# A nanobody against a bacterial tyrosine phosphatase, residue by residue

The target is a tyrosine-protein phosphatase from Paracoccaceae, a family of bacteria; the sequence may be one domain of a longer protein. Enzymes of this class remove phosphate groups from phosphorylated tyrosines.

Target sequence: MTQADGTLRPLPLPENVPGRIWLTAMPGRFEKLAVFLGSAENVGATDIVCLVTDEDIKAMSPEYAQARLSDALSLTRRDHPIPDRELPQDEAEFQGLIMEICAGLHEGRRMIVHCAAGIGRTGLLAQQILMALGLEPSQAHLDVREAGSGPENAAQKDFCKKPFVQFRP

The binder is a nanobody, a single antibody domain that reaches its target mainly through three loops, CDR1, CDR2 and CDR3. Residues in both chains are numbered sequentially along the sequences shown, not by an antibody scheme.

Starting nanobody: QVQLQESGGGLVQAGGSLRLSCAVSGIIVSEYNMYWYRQAPGKQRELVAIILVSGITLYADSAKGRFTISRDNTKNTVYLQMDNLKPEDTAVYYCNARDKSDSYWGQGTQVTVSS

Here is the predicted structure of the unmutated complex.
């Protein structure tokens, strides 16, 4: 079972997947960035997936914006900004992101996924990752909801009714 | 400047084969995850194949067993070998290189499979 730490909420993965995922709000938005970095270190995080625009990061968490500019996070970055309460705008690049995450998880990578609040866009990607790993849509929805995330509107919910891609190692 | 230049597309009869090439300049292909995507008329662009920096290859269900992605680091080129082609494989095929937040696209090459 994946451990929680600070604001990092673990997402259960299939038993045959050695990697780990935590879901969270934007680093430094609701706590000091140093607290987030400590939590990331405690769980051995290797990657961070960012679903928000640079404009929103500057507005909501200037310390996080600065850390990203200076490459000071010591985490492999995977950026795919999605406008607040919307869907991925480049679906083909989003497919690629899901596949990269799944491959990394099978290699044992330990990933943090965030948007602004850590709920809607984070939940959308989290559900897609679980479905890509083989979970049925209803089970993926329940697991992401138990982790405190999930689609926030009808469009996001509809997007998550089917897997965008299937990962078969 | 980063350039990805696809070639090798064309018209082929069903059951035939084509080999697509993506010649890359401005980056080193072995340092990027490399992708093939395709887009059929009136449809959304879809993933076909990935070759990761590690050398692991990944395929969409529609391509698995028929297509093979590979790279030649000495020529800085990525390939898509397409065998047993079907009319539904008709599309523009795109090469893509991705790192952290960087994403580079080629202009695409047309593959047409006649029935």
């Amino acid at each position: 079972m994946t451990q929680a730490d600070g604001t990092l909420r673990p997402l259960p993965l299939p038993e045959n997947v050695p990697g780990r995922i935590w879901l969270t709000a934007m680093p430094g938005r609701f706590e000091k960035l140093a607290v987030f970095l400590g939590s990331a270190e405690n769980v051995g995080a290797t990657d961070i997936v960012c679903l928000v625009t640079d404009e929103d990061i500057k507005a909501m968490s200037p310390e996080y914006a600065q850390a990203r500019l200076s490459d000071a996070l010591s985490l492999t970055r995977r950026d795919h900004p999605i406008p607040d309460r919307e869907l991925p705008q480049d679906e083909a690049e989003f497919q690629g992101l899901i596949m990269e995450i799944c491959a990394g998880l099978h290699e044992g990578r330990r990933m943090i996924v965030h948007c602004a609040a850590g709920i809607g866009r984070t939940g959308l990607l989290a559900q897609q990752i679980l479905m890509a790993l083989g979970l049925e849509p209803s089970q993926a929805h329940l697991d992401v909801r138990e982790a405190g995330s999930g689609p926030e509107n009808a469009a996001q919910k509809d997007f998550c009714k089917k897997p965008f891609v299937q990962f078969r190692p | 400047q980063v350039q990805l230049q696809e070639s090798g597309g064309g018209l082929v009869q069903a059951g035939g084969s084509l080999r697509l090439s993506c010649a890359v300049s401005g980056i080193i292909v072995s340092e990027y995850n490399m992708y093939w995507y395709r887009q059929a008329p009136g449809k959304q662009r879809e993933l076909v194949a990935i070759i990761l920096v590690s050398g692991i290859t990944l395929y969409a269900d529609s391509a698995k067993g028929r297509f093979t992605i590979s790279r030649d680091n000495t020529k800085n080129t990525v390939y898509l070998q397409m065998d047993n082609l079907k009319p539904e494989d008709t599309a523009v095929y795109y090469c893509n290189a991705r790192d952290k937040s960087d994403s580079y696209w080629g202009q695409g090459t047309q593959v047409t499979v006649s029935s």

All structures and binding effects here are model predictions, and experiments could show something different.

## The site on the target

The nanobody sat mostly on helical surface running from the target's Glu91 to Glu107. Acidic residues (Glu91, Glu93, Glu100, Glu107) alternated there with small or greasy ones (Ala92, Gly96, Met99, Ala103). A strand carrying Arg77 and Asp79 lay to one side, and a loop from Gln166 to Pro169 to the other.

In the starting model, the binder's CDR1 residue Tyr35 hydrogen-bonded to the target's Glu100, and its framework residue Trp105 did the same with Glu93. CDR2 lay over Met99, while CDR3 supplied two positive charges, Arg98 and Lys100.

## Arg98 and the CDR2 strand

The first round tested R98Y in CDR3, and predicted binding was reduced. Arg98 had formed a salt bridge with the target's Glu100. With tyrosine there, the model did not settle on a reliable placement, so there were no new contacts to compare. A likely reason is that tyrosine carries no positive charge to offer an acidic surface. The working design kept Arg98.

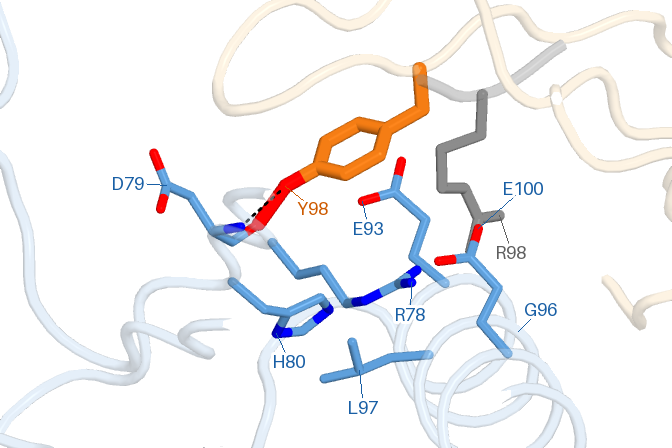
Close-up of R98Y, with the old side chain in gray, the new one in orange and target residues, including Asp79, Glu93 and Glu100, in blue. In every panel, a dashed line is a polar contact in that particular model; the text follows the consensus of the predictions, so the two can differ.

Next came T57A, in CDR2, which brought a predicted gain. Neither the threonine nor the alanine had a steady contact with the target, so the contacts do not explain the improvement. Ala57 was carried forward.

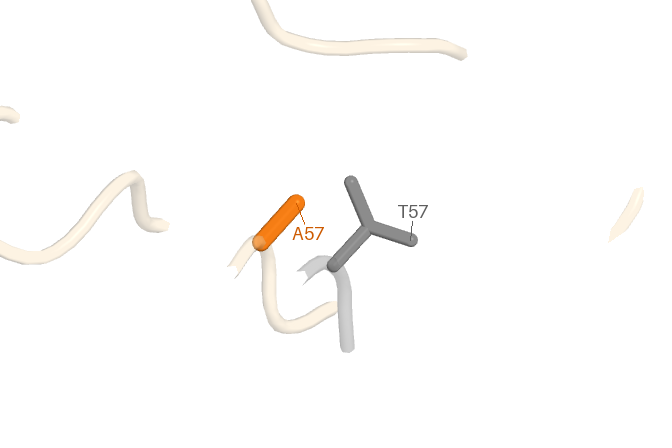
Close-up of T57A, where no target residue is close enough to be drawn.

The third round replaced a neighboring CDR2 residue, L58Y, and this too was favored by the calculation. Leu58 had rested on the target's Met99 and Ala103. Tyr58 stayed against Ala103 but also reached His106, Phe167 and Pro169, and it hydrogen-bonded to Glu107. Tyrosine probably suited this spot because it joins an aromatic ring to a polar hydroxyl, and the surroundings offered both greasy and acidic partners. Some contacts shifted elsewhere: the binder's Tyr35 now packed against Gly96 rather than Glu100, for example. Tyr58 joined the working design.

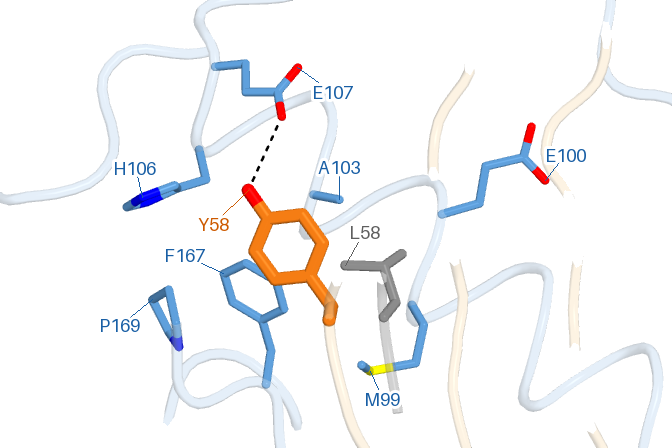
Close-up of L58Y, with the target's Met99, Glu100, Ala103, His106, Glu107, Phe167 and Pro169 drawn.

## Lys100 and the CDR2 tyrosines

K100R swapped one positive CDR3 side chain for another, and predicted affinity fell sharply. Lys100 had made a salt bridge with the target's Asp71 and lain along Arg77 despite their like charges, while its backbone hydrogen-bonded with the backbone of Asp79. Arg100 kept the first two contacts but lost the backbone pairing, and the binder's Ile50 no longer packed against Glu100. Arginine's larger head group may have fitted less well, though these changes look small beside so large a predicted loss. Lys100 stayed.

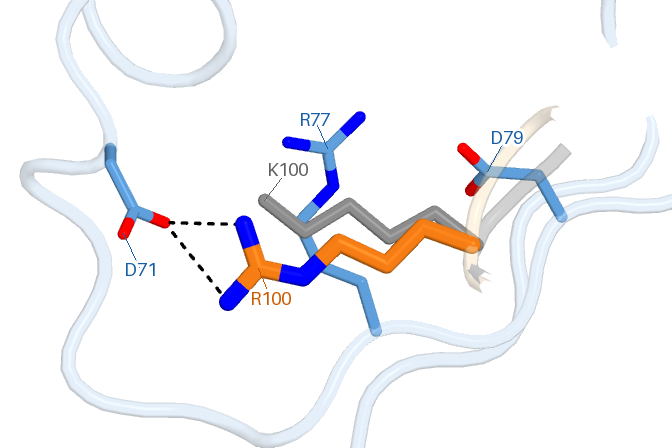
Close-up of K100R, with the target's Asp71, Arg77 and Asp79 drawn.

Y59L, at the CDR2 position beside Tyr58, was predicted to be very harmful. Tyr59 had only grazed the target's Met99, and the leucine version gave no dependable placement. So slight a contact cannot account for the size of the drop, and its cause remains open. The working design was unchanged.

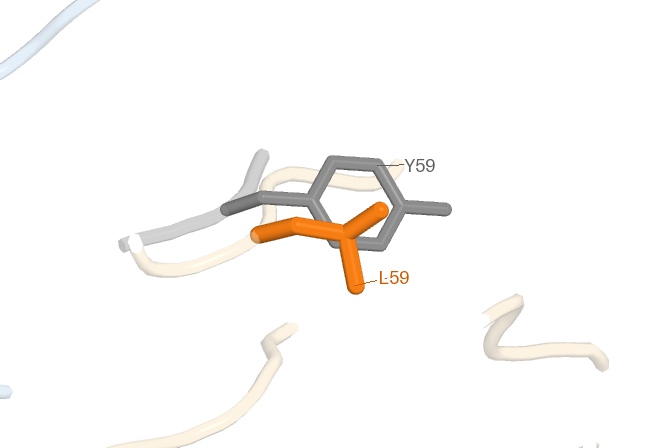
Close-up of Y59L, where no target residue is close enough to be drawn.

The following round returned to position 58 with Y58F, which removes only the hydroxyl, and predicted binding was reduced. Tyr58 had packed against Ala103, His106, Phe167 and Pro169 of the target and hydrogen-bonded to Glu107. Phe58 still met His106 and Phe167, but its other neighbors were now Cys102 and Val165, and the hydrogen bond was gone. Phenylalanine cannot make that bond, which probably contributed. The whole nanobody was also placed differently, however, so the loss cannot be pinned on the hydroxyl alone. Tyr58 was retained.

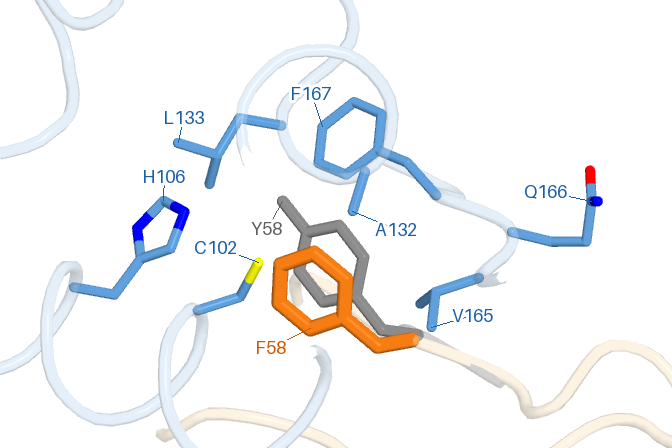
Close-up of Y58F, the old binder laid onto the new pose, with target residues including Cys102, His106, Val165 and Phe167 drawn.

## CDR1 over Glu100, and Ser101

N33T, in CDR1, produced a large predicted gain. Asn33 had hydrogen-bonded to the target's Glu100; Thr33 kept that bond and also packed against the same residue. Threonine pairs a hydroxyl with a methyl group, which may be why it could do both. Nearby, the binder's Leu47 gained contact with Gly96 and Ile50 with Met99, while Lys100 lost its backbone pairing with Asp79. Thr33 became part of the working design.

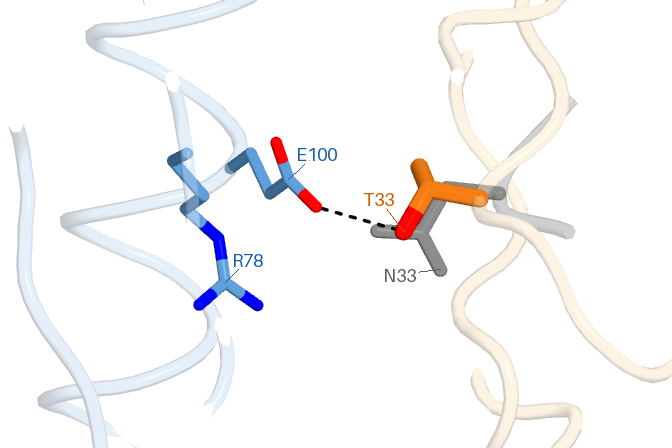
Close-up of N33T, with the target's Arg78 and Glu100 drawn.

Another CDR1 residue was next, in Y35L, and the calculation disfavored it. Tyr35 had packed against the target's Gly96 and hydrogen-bonded to Glu100. Leu35 only brushed Gly96 and, having no polar group on its side chain, could not replace the bond. The binder's Leu47 also lost its packing on Gln95 and Gly96. New hydrogen bonds from the framework residues Tyr37, Gln44 and Arg45 did not make up for this in the prediction. Tyr35 stayed.

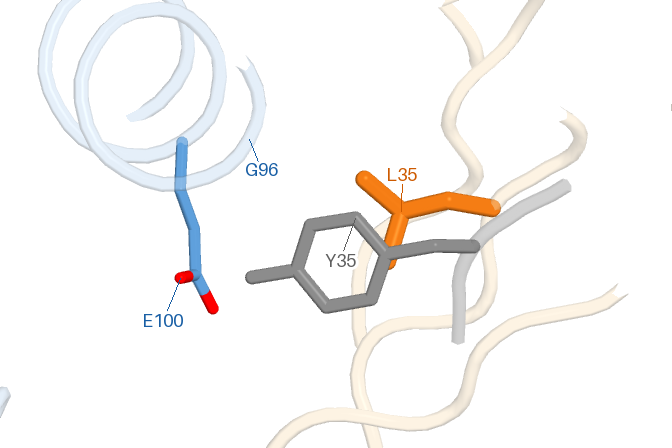
Close-up of Y35L, with the target's Gly96 and Glu100 drawn.

S101N, in CDR3, was strongly disfavored by the calculation. Ser101 had scarcely met the target's Asp79, and Asn101 made no steady contact at all. The nanobody also took up a different placement. A faint contact lost is too little to explain such a drop, so the reason is unclear. Ser101 remained.

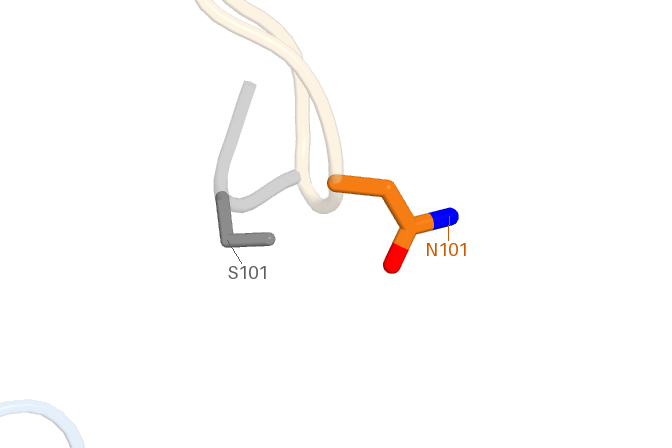
Close-up of S101N, the old binder laid onto the new pose, where no target residue is close enough to be drawn.

Position 35 came up again with Y35I, another predicted loss. Like leucine, isoleucine only skimmed the target's Gly96 and gave up the hydrogen bond to Glu100. Leu47 lost Gly96 here as well. Two greasy side chains of different shape had now failed in much the same way, which suggests that the tyrosine's polar hydroxyl, its aromatic ring or both mattered. The working design kept Tyr35.

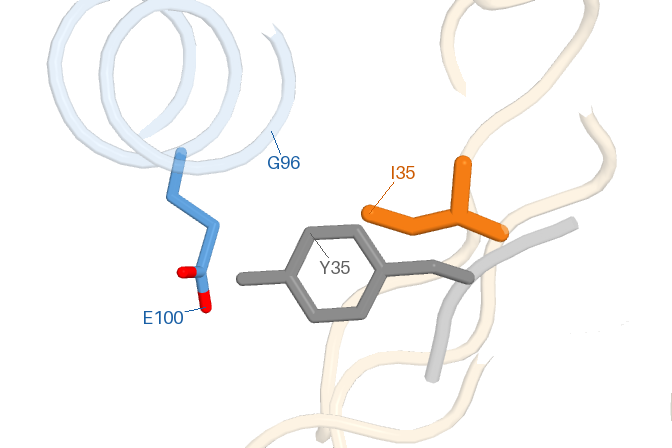
Close-up of Y35I, with the target's Gly96 and Glu100 drawn.

## The CDR3 charges and Ile50

R98K kept the positive charge at position 98, yet predicted affinity fell steeply. In the working design, Arg98 now formed a salt bridge with the target's Glu93 and hydrogen-bonded to the backbone of Asp79. The lysine version had no trustworthy placement. Arginine's head group can form more hydrogen bonds at once than lysine's, a plausible reason why neither lysine nor the earlier tyrosine could stand in for it. Arg98 was kept.

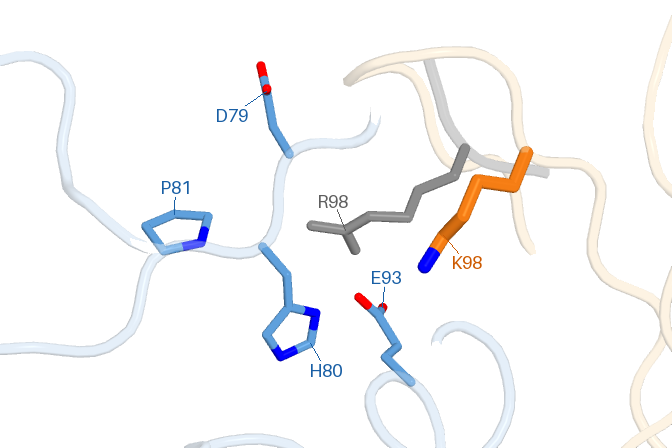
Close-up of R98K, with the target's Asp79, His80, Pro81 and Glu93 drawn.

K100E reversed the charge at position 100 and was predicted to be severely harmful. Lys100 had been packing against the target's Arg77, a residue of like charge. Glutamate might have been expected to attract that arginine, but the model found no reliable placement for it. Since K100R had kept the positive charge and also lost badly, charge alone does not explain this position. Lys100 stayed.

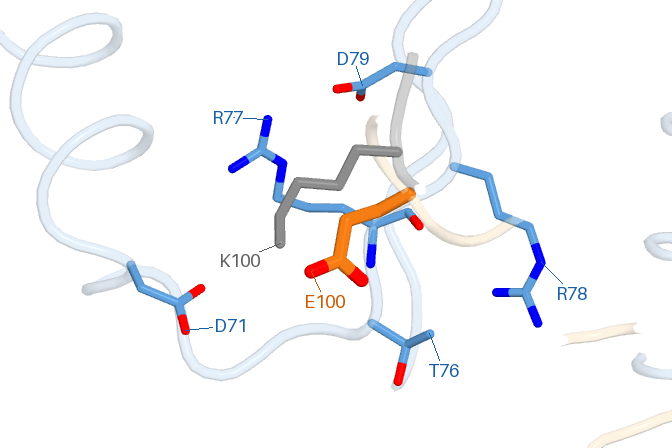
Close-up of K100E, the variant laid onto the earlier design's pose, with target residues including Asp71, Arg77 and Asp79 drawn.

I50M, in CDR2, led to a predicted loss even though the new side chain touched more of the target. Ile50 had packed against Met99; Met50 reached both Met99 and Glu100. Around it, however, the binder's Leu47 lost Gln95 and Gly96, and Leu52 lost Ala103. The longer, more flexible methionine may have upset its neighbors' fit. Ile50 was retained.

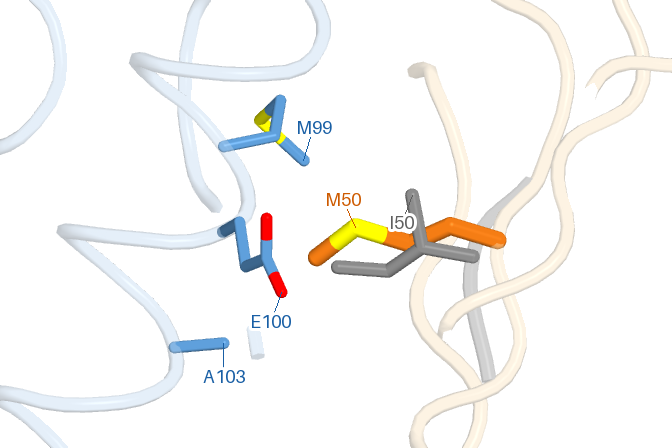
Close-up of I50M, with the target's Met99, Glu100 and Ala103 drawn.

## The CDR2 tip and its flanks

I56G, near the tip of CDR2, was predicted to be helpful. Ile56 had barely met the target's Glu107, and Gly56 did no more. The visible change was at the binder's Ser54, which gained a hydrogen bond to Glu107. Removing a bulky side chain may have made room for that bond. Gly56 entered the working design.

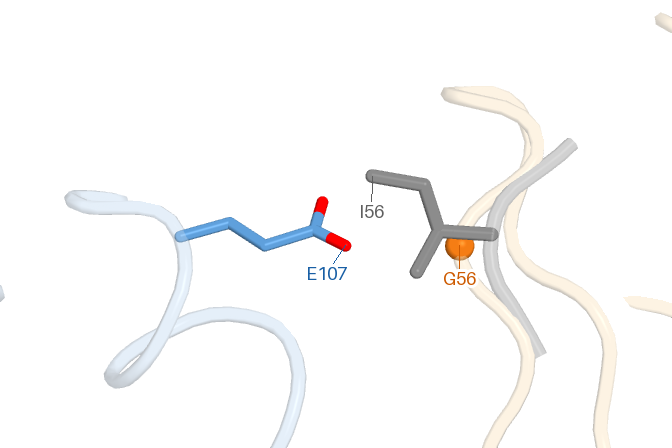
Close-up of I56G, with the target's Glu107 drawn.

L52M, also in CDR2, left predicted binding essentially unchanged. Leu52 had packed against the target's Ala103; Met52 kept that contact and added Glu100. Both side chains are nonpolar and similar in size, which fits the neutral result. The working design kept Leu52.

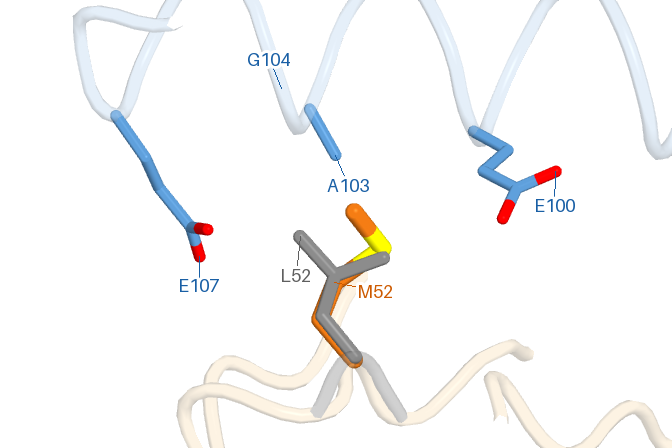
Close-up of L52M, with the target's Glu100, Ala103, Gly104 and Glu107 drawn.

Y58L put back the starting residue at position 58, now among the later replacements, and the predicted loss was large. Tyr58 had packed against Ala103, His106, Glu107, Phe167 and Pro169 and hydrogen-bonded to Glu107. Leu58 touched only Met99 and Ala103. The binder's Thr33 also lost its hydrogen bond to Glu100, while Arg45 and Lys100 gained salt bridges with Asp90 and Asp71. Leucine has neither ring nor hydroxyl, so it probably could not serve this mixed pocket. Tyr58 stayed.

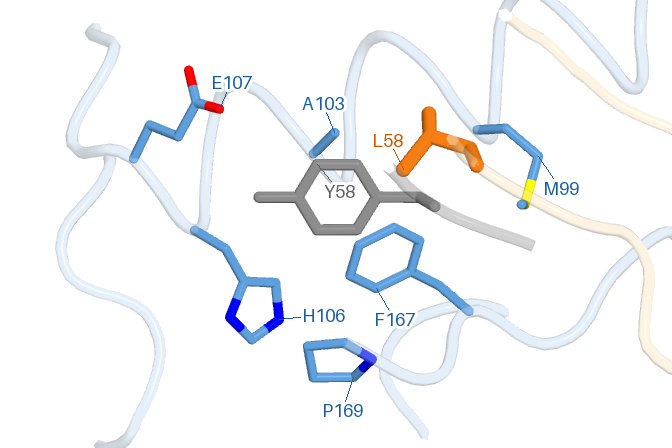
Close-up of Y58L, with the target's Met99, Ala103, His106, Glu107, Phe167 and Pro169 drawn.

## The complete interface

The best design overall was the start plus N33T + I56G + T57A + L58Y, and its predicted binding was far better than that of the starting nanobody.

Final nanobody: QVQLQESGGGLVQAGGSLRLSCAVSGIIVSEYTMYWYRQAPGKQRELVAIILVSGGAYYADSAKGRFTISRDNTKNTVYLQMDNLKPEDTAVYYCNARDKSDSYWGQGTQVTVSS

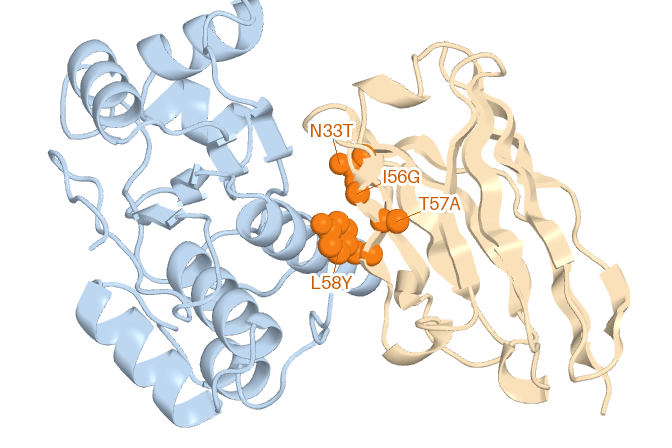
The whole final complex, with the target in pale blue, the binder in pale orange and the side chains that differ from the start as orange spheres.

## What this target wants from a binder

The predictions favored polar side chains that can also pack against the acidic helix. Position 58 showed this best: tyrosine beat leucine in two different backgrounds and also beat phenylalanine, though that comparison was blurred by a changed placement. At position 35, tyrosine was preferred to leucine and isoleucine. At position 33, threonine was preferred to asparagine, adding packing to a hydrogen bond with Glu100.

Arginine was the choice at position 98, facing Glu93 and Asp79; positive charge alone was not enough. Lys100 tolerated neither arginine nor glutamate, for reasons the contacts leave partly open. In the greasy stretch over Met99 and Ala103, isoleucine was favored over methionine at position 50, while leucine and methionine were interchangeable at 52.

Near the CDR2 tip, small residues did well: glycine at 56 and alanine at 57, the latter without a visible cause. Tyr59 and Ser101 are best left alone, since replacing either cost a great deal in the predictions despite their faint contacts. Leu47, Asp61, Lys64 and Trp105 also touched the target in the final model, but they were never varied, so their importance is untested.

The main things to avoid, on these predictions, are purely greasy side chains opposite Glu100 and Glu107, and the assumption that matching charge, or adding a contact, is enough.